Antibody substitutions against a DUF86 domain-containing protein

The target is a DUF86 domain-containing protein: MSRDKAFLRHILDEVKFLNNQFKGLELHELMEDEVLKRACVRSLEVIGEAVKNLSETFKRGHPEIEWRKIAGLRDKLIHHYFGVDWDIVWDIIRNKIPDLEEKIRRLIEEEF

The starting antibody Fv, with its heavy (H:) and light (L:) chains each numbered sequentially, is: VH: QITLKESGPTLVKPTQTLTLTCTVSGFSLTEFAVHWIRQPPGKALEWLGVIYVNGRTAYNAAFMSRLTITKDNSKNQVVLTMNNMDPVDTATYYCARENDNGKGLLYWGQGTLVTVSS VL: DIQMTQSPSSLSASVGDRVTITCKASQDIDKRLAWYQQKPGKAPKLLIYDATSRATGVPDRFSGSGYGTDFTFTISSLQPEDIATYFCQQYDTAVFTFGQGTKLEIK

A model of the two together, with the target as the first chain:
Amino acid sequence: MSRDKAFLRHILDEVKFLNNQFKGLELHELMEDEVLKRACVRSLEVIGEAVKNLSETFKRGHPEIEWRKIAGLRDKLIHHYFGVDWDIVWDIIRNKIPDLEEKIRRLIEEEF
Amino acid sequence: QITLKESGPTLVKPTQTLTLTCTVSGFSLTEFAVHWIRQPPGKALEWLGVIYVNGRTAYNAAFMSRLTITKDNSKNQVVLTMNNMDPVDTATYYCARENDNGKGLLYWGQGTLVTVSS
Amino acid sequence: DIQMTQSPSSLSASVGDRVTITCKASQDIDKRLAWYQQKPGKAPKLLIYDATSRATGVPDRFSGSGYGTDFTFTISSLQPEDIATYFCQQYDTAVFTFGQGTKLEIK
Repeated sequence: MSRDKAFLRHILDEVKFLNNQFKGLELHELMEDEVLKRACVRSLEVIGEAVKNLSETFKRGHPEIEWRKIAGLRDKLIHHYFGVDWDIVWDIIRNKIPDLEEKIRRLIEEEF
Repeated sequence: QITLKESGPTLVKPTQTLTLTCTVSGFSLTEFAVHWIRQPPGKALEWLGVIYVNGRTAYNAAFMSRLTITKDNSKNQVVLTMNNMDPVDTATYYCARENDNGKGLLYWGQGTLVTVSS
Repeated sequence: DIQMTQSPSSLSASVGDRVTITCKASQDIDKRLAWYQQKPGKAPKLLIYDATSRATGVPDRFSGSGYGTDFTFTISSLQPEDIATYFCQQYDTAVFTFGQGTKLEIK
């Protein structure tokens, strides 16, 4: 229980960071910022790993979140031959992370 | 030592309501969900439902209209209520808890046979 | 609901034999599959979780494999005390489902 809350807070911290950094950002600005590029991949990896550490019971109780897709973020981002796929990184952060922030915030407030 | 124990009537007449109590020890109902499973004699295991730590439930759709699971955290009790019993509901009823990570039902009660007949 | 189809329904084997039981899920359940042993008059005993991981105290002769929809349970060298019914069970969704069971007998 308290362990799941700690991992949810880690997820929330990372999604807040990503959402704040990507406000008003264009893809070409991301591609020119080596620090942000490394930071956002790291944040997505931290999110995925934190989801893997949540208990399966907790995840089954909250099917509104696509836990398996989130846990697989690192594998989705990286090709053997090409390194990081920055179009996929961009799409996830712009189109998926804001929804995830709201859902994780709600879980922390309602379950703890 | 983690234990679960089912208690309640062993004989119920058709149309009556069955109430079974699962008494748990060695863990808190504020930290772990509890499941109910039944097994008709000589047949497969049938999952009935679960009550989560926050009191939410999920049920097998086949039983949802007549099944209620409740709990009292302070008494360490989980209660199964099943309305309108029929002879086909004759089975051994188990309560069970998952392992610490929610990966399989590791701890089971001994089960209680409930016979439904006139 | 996710249907779990177990095969065979029963089998008979000799002590020392390799025994294989299969379980097929009606949809992708990743690795969220457990195997149980149940002896007459007893509650089921968890043997394998996450498709391949042995629960504490389970002998090495019991193993599991598979991912997605197709899963296999193996007893590498059958012992007399392994006479039981074996069940698979998925825990990918809130609604758990069991396979119908495989009754294992010694010749």

Every structure and effect described here is a computed prediction rather than a measurement.

1. Does H:Asn101→Gly leave the antibody binding better or worse than the starting design? Better, the prediction says. This CDR-H3 residue hydrogen-bonds to target Glu56 backbone to backbone, so the bond survives removal of the side chain. Nearby, H:Glu98 gains packing against target Thr57. Glycine may let the loop settle more comfortably against the helix. This mutant becomes the parent, the best design so far, on which further substitutions are made.

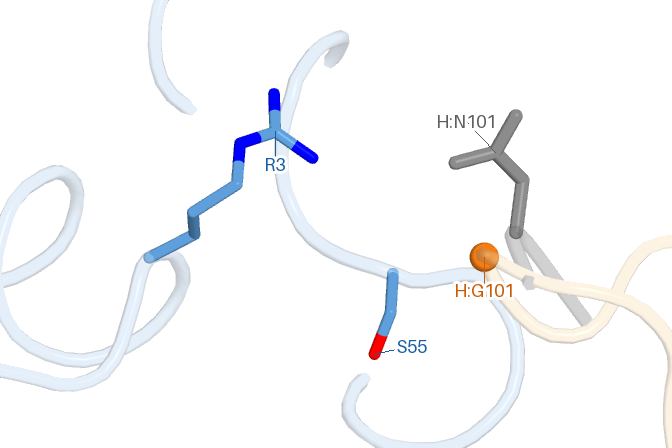
H:Asn101→Gly with target Arg3 and Ser55, showing the old side chain in gray, the new residue in orange and target residues in blue. Only one of the repeated predictions is pictured each time, with dashes for its possible hydrogen bonds; the text goes by what most predictions agree on, which may be fewer bonds.

2. How do H:Tyr52→Phe and H:Asn54→Lys together affect the bound state? It is predicted to be stabilised. In CDR-H2, H:Tyr52 rests against target Thr57, while phenylalanine, which lacks the hydroxyl, contacts both Thr57 and Gly61. H:Lys54 replaces a hydrogen bond to target Glu111 with packing, and L:Ala94 gains contact with target Arg60. Neither substitution is tested alone, so neither can take the credit. Both pass into the new parent.

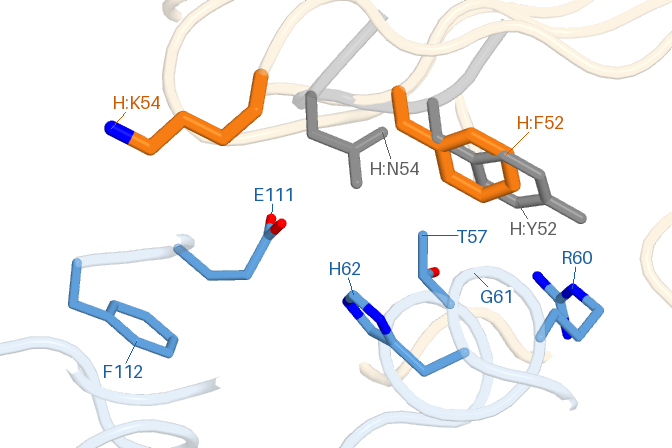
H:Tyr52→Phe and H:Asn54→Lys with target Thr57, Arg60, Gly61, His62, Glu111 and Phe112.

3. How does H:Arg56→Tyr rate as a change to predicted binding? Neutral, most likely. The CDR-H2 arginine hydrogen-bonds to target His62 and the Gly61 backbone, and forms a salt bridge with target Glu111. Tyrosine exchanges all this for a hydrogen bond to Glu111, which suggests that the arginine's network is replaceable. The parent keeps arginine.

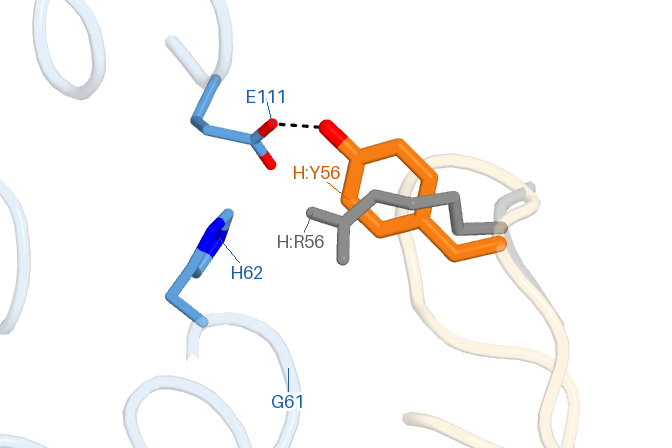
H:Arg56→Tyr with target Gly61, His62 and Glu111.

4. Is H:Phe52→Arg harmful or helpful to the complex? Very harmful, as modelled. Arginine still meets target Thr57 but loses Gly61. The hydrogen bond from H:Arg56 to target His62 also goes, as does the contact between L:Ala94 and target Arg60. A flat aromatic ring probably suits the helix surface at a glycine better than a flexible, charged chain does. Phenylalanine stays.

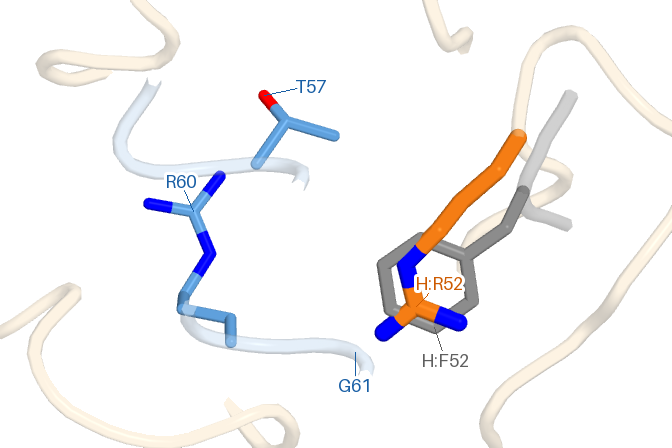
H:Phe52→Arg with target Thr57, Arg60 and Gly61.

5. Does L:Arg32→Lys improve complementarity at the interface? No, predicted binding is about the same. At this CDR-L1 position, either residue lies against target Glu56 and forms a salt bridge with it, despite the nearby positive charges of target Lys59 and Arg68. Elsewhere, L:Asp28 loses its salt bridge to target Arg68 and H:Arg56 its hydrogen bond to target His62, at no evident net cost. The parent is unchanged.

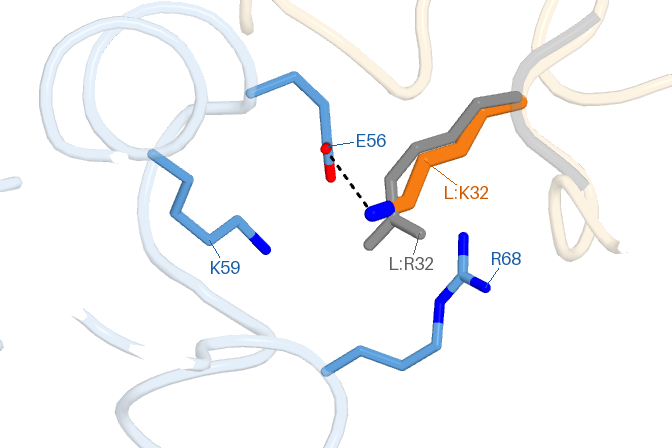
L:Arg32→Lys with target Glu56, Lys59 and Arg68.

6. Does H:Gly102→Asn bind the target better or worse than the parent? Much worse, by prediction. The backbone of this CDR-H3 glycine hydrogen-bonds to target Arg60. The mutant cannot be placed reliably on the target, so its contacts are unknown. There may be no room for a side chain, or the loop may need a backbone shape that glycine adopts most easily. Glycine is kept.

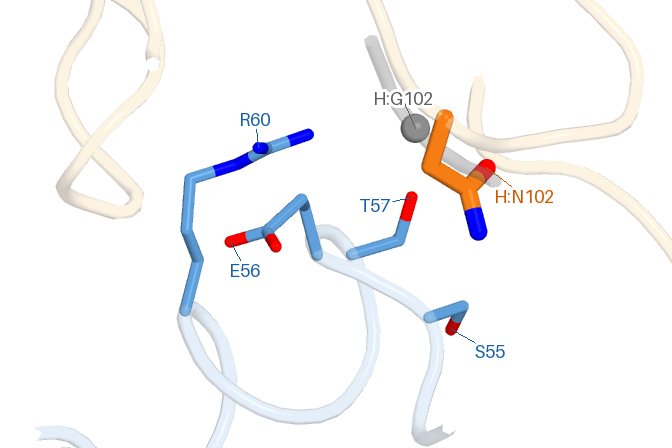
H:Gly102→Asn laid onto the parent's pose, with target Ser55, Glu56, Thr57 and Arg60.

7. What does L:Arg32→Glu do to the bound state? The modelled complex is strongly destabilised, and no trustworthy binding geometry emerges. Arginine pairs with target Glu56, whereas glutamate would face it with a like charge. Although target Lys59 and Arg68 could attract an acid, the pairing with Glu56 seems to matter more, consistent with lysine being tolerated. The substitution is dropped.

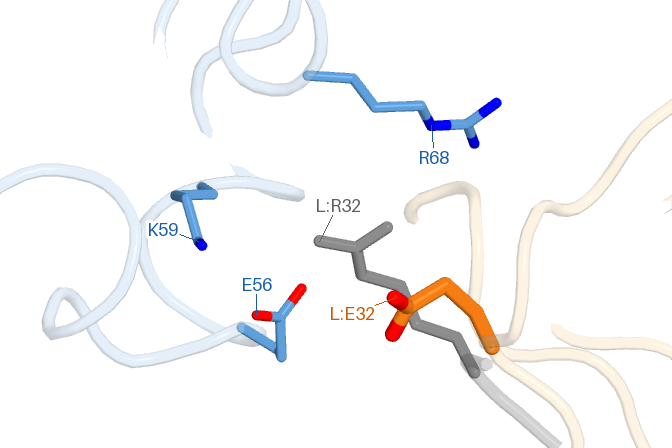
L:Arg32→Glu with target Glu56, Lys59 and Arg68.

8. How should L:Tyr91→Ile be rated for expected binding? Harmful, most likely. This CDR-L3 position keeps its backbone hydrogen bond to target Arg60, but L:Arg32 shifts its packing from target Glu56 to Arg68. The tyrosine ring may help hold that arginine against its acidic partner in a way that the shorter, branched isoleucine cannot. Tyrosine stays.

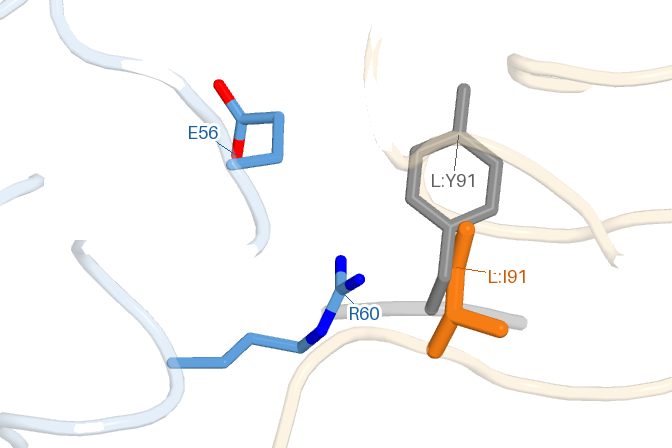
L:Tyr91→Ile with target Glu56 and Arg60.

9. Does L:Asp28→Glu harm or help the complex? It is predicted to help. In CDR-L1, the aspartate holds target Arg68 through a backbone hydrogen bond and a salt bridge. The longer glutamate keeps only the backbone bond, and L:Asp30 takes over the salt bridge. The benefit may therefore come from a better arrangement of the loop around Arg68. This mutant becomes the parent.

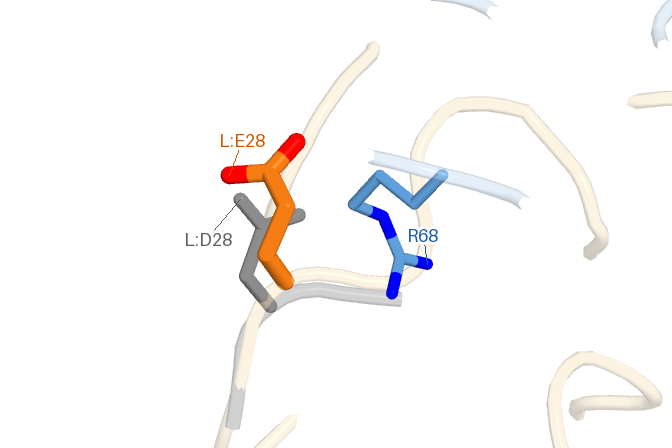
L:Asp28→Glu with target Arg68.

10. Does H:Lys103→Tyr make the two surfaces more complementary? No, computed binding worsens sharply. The CDR-H3 lysine only grazes target Glu56. Tyrosine packs against that residue, and L:Tyr91 gains packing with target Arg60. However, L:Arg32 loses its own packing with Glu56, and the L:Glu28 backbone lets go of target Arg68. The bulky ring may unsettle CDR-L1, and removing a positive charge near Glu56 could add to the cost. Lysine is retained.

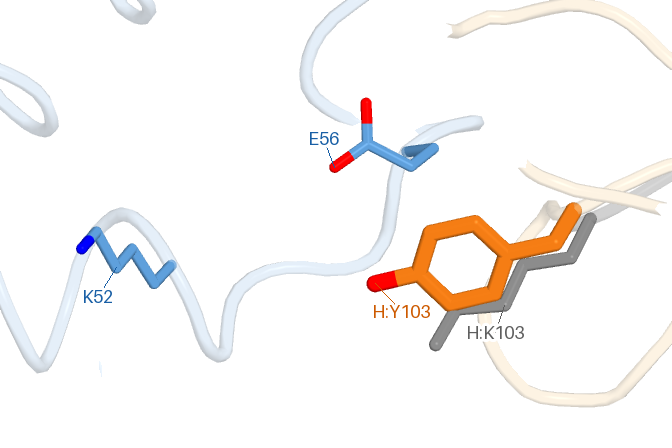
H:Lys103→Tyr with target Lys52 and Glu56.

11. Do H:Glu98→Arg and L:Asp92→Glu together leave binding better or worse? Far worse in the prediction, which finds no dependable pose. In the parent, H:Glu98 in CDR-H3 packs against and hydrogen-bonds to target Thr57 and forms a salt bridge with target Arg60, while L:Asp92 in CDR-L3 pairs with target Arg68. Reversing the charge beside Arg60 is a plausible cause, but lengthening the light-chain acid could also matter, and this mutant cannot separate them. Neither is carried forward.

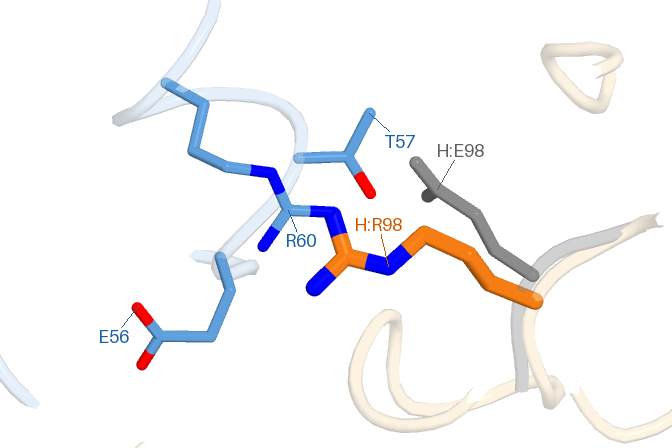
H:Glu98→Arg laid onto the parent's pose, with target Glu56, Thr57 and Arg60.

12. How does the bound state respond to L:Arg32→Tyr? It is predicted to be greatly destabilised. Tyrosine still lies against target Glu56 and removes the like charge near target Lys59 and Arg68, but it cannot form the salt bridge. L:Glu28 loses its bond to Arg68 and L:Tyr91 its contact with Glu56, and new packing by H:Lys103 and L:Asp30 does not compensate. Taken with the lysine and glutamate mutants, this points to a need for positive charge here. Arginine remains.

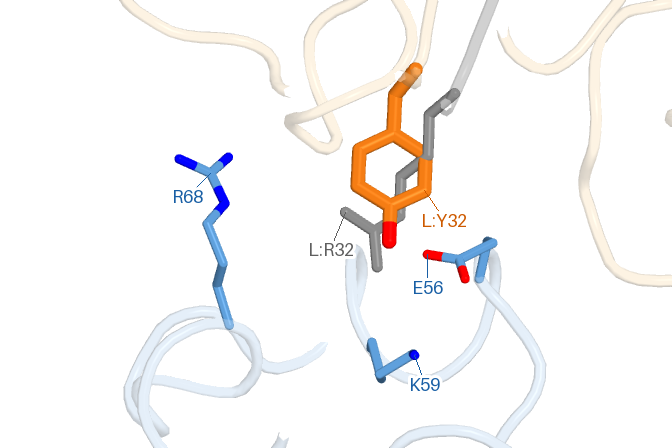
L:Arg32→Tyr with target Glu56, Lys59 and Arg68.

13. How does L:Asp30→Phe rate for modelled binding? Very harmful, most likely. The aspartate supplies CDR-L1's salt bridge to target Arg68, which an uncharged ring cannot reproduce. Losing that bridge is a reasonable explanation, though the mutant's position on the target is too uncertain to show its contacts. The parent keeps aspartate.

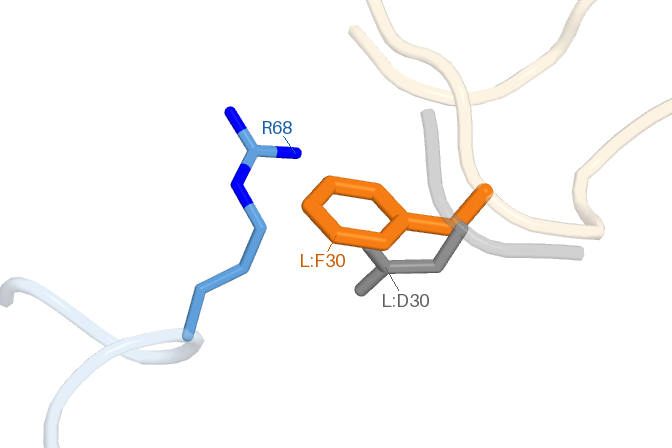
L:Asp30→Phe with target Arg68.

14. Is L:Phe96→Glu helpful or harmful to the complex? It is predicted to be severely harmful, with no reliable docked arrangement. The CDR-L3 phenylalanine lies against target Arg60. Glutamate could in principle pair with that arginine, but H:Glu98 already does. The substitution probably sacrifices useful packing while crowding another negative charge into the site. Phenylalanine is kept.

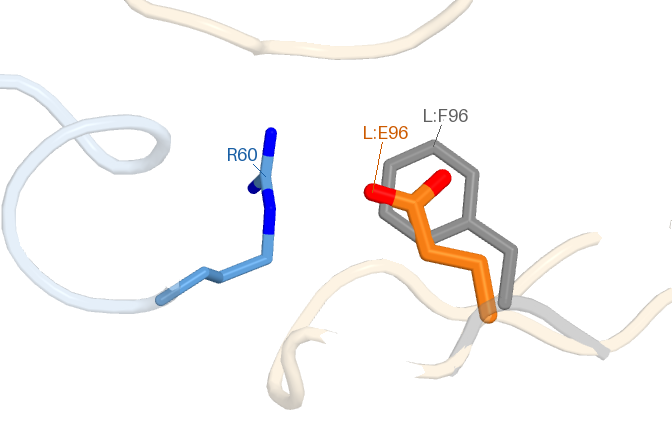
L:Phe96→Glu laid onto the parent's pose, with target Arg60.

15. Does L:Tyr91→Ser improve the fit with the target? No, predicted binding worsens. Serine preserves the backbone hydrogen bond to target Arg60 but loses the ring's contact with target Glu56. H:Lys103 now packs against Glu56 and L:Arg32 no longer does, while L:Glu28 loses its bond to target Arg68. Isoleucine also disturbs L:Arg32, which strengthens the idea that tyrosine supports that neighbour. Serine is not adopted.

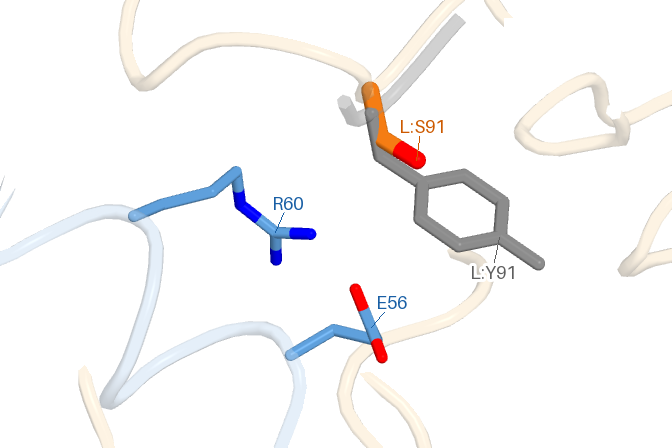
L:Tyr91→Ser with target Glu56 and Arg60.

16. What is the impact of L:Asp92→Ser on the bound state? The computed complex is heavily destabilised. Aspartate forms a salt bridge with target Arg68, whereas serine merely brushes target Arg60. L:Asp30 gains packing against Arg68, but L:Glu28 loses its backbone bond there. A small, neutral hydroxyl apparently cannot stand in for this acid, and the parent is retained.

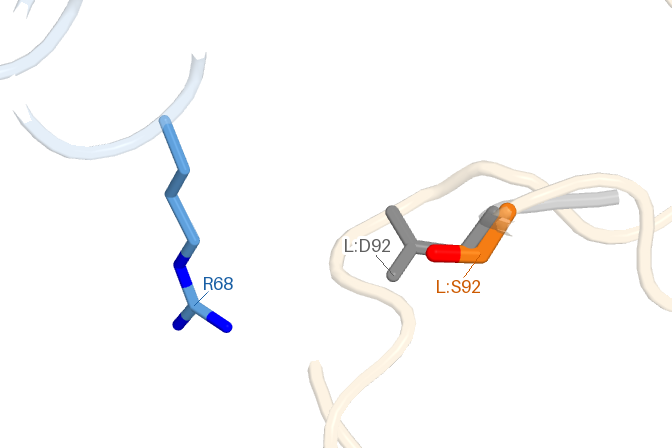
L:Asp92→Ser with target Arg68.

The best design overall is mutant 9, which carries H:Tyr52→Phe, H:Asn54→Lys, H:Asn101→Gly and L:Asp28→Glu. It is predicted to bind far better than the starting design, with moderate confidence in the modelled interface.

Its sequence is: VH: QITLKESGPTLVKPTQTLTLTCTVSGFSLTEFAVHWIRQPPGKALEWLGVIFVKGRTAYNAAFMSRLTITKDNSKNQVVLTMNNMDPVDTATYYCARENDGGKGLLYWGQGTLVTVSS VL: DIQMTQSPSSLSASVGDRVTITCKASQEIDKRLAWYQQKPGKAPKLLIYDATSRATGVPDRFSGSGYGTDFTFTISSLQPEDIATYFCQQYDTAVFTFGQGTKLEIK

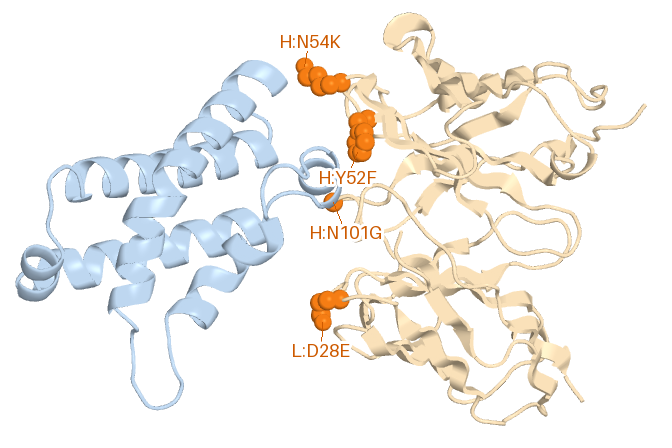
The whole final complex, with the target pale blue, the binder pale orange and the side chains that differ from the start as orange spheres.

The predictions favor a binder organised around target Glu56, Arg60 and Arg68. Glu56 is best met by a positive residue at L:32, either arginine or lysine, with L:Tyr91 alongside. Arg60 takes an acid at H:98, an aromatic ring at L:96 and backbone hydrogen bonds from H:Gly102 and L:Tyr91. Arg68 takes aspartates at L:30 and L:92, together with the backbone of L:Glu28. Glycine is preferred at H:101 and H:102, where the loop meets the helix. H:Phe52, covering target Thr57 and Gly61, is favored in combination with H:Lys54, while H:56 accepts arginine or tyrosine.

The predictions go against removing or reversing the charges that form salt bridges with target Glu56 and Arg68, and against replacing the rings at H:52 or L:96 with charged side chains. They also disfavor a smaller residue at L:91, asparagine at H:102 and tyrosine at H:103, where a new contact comes at the expense of neighbouring ones.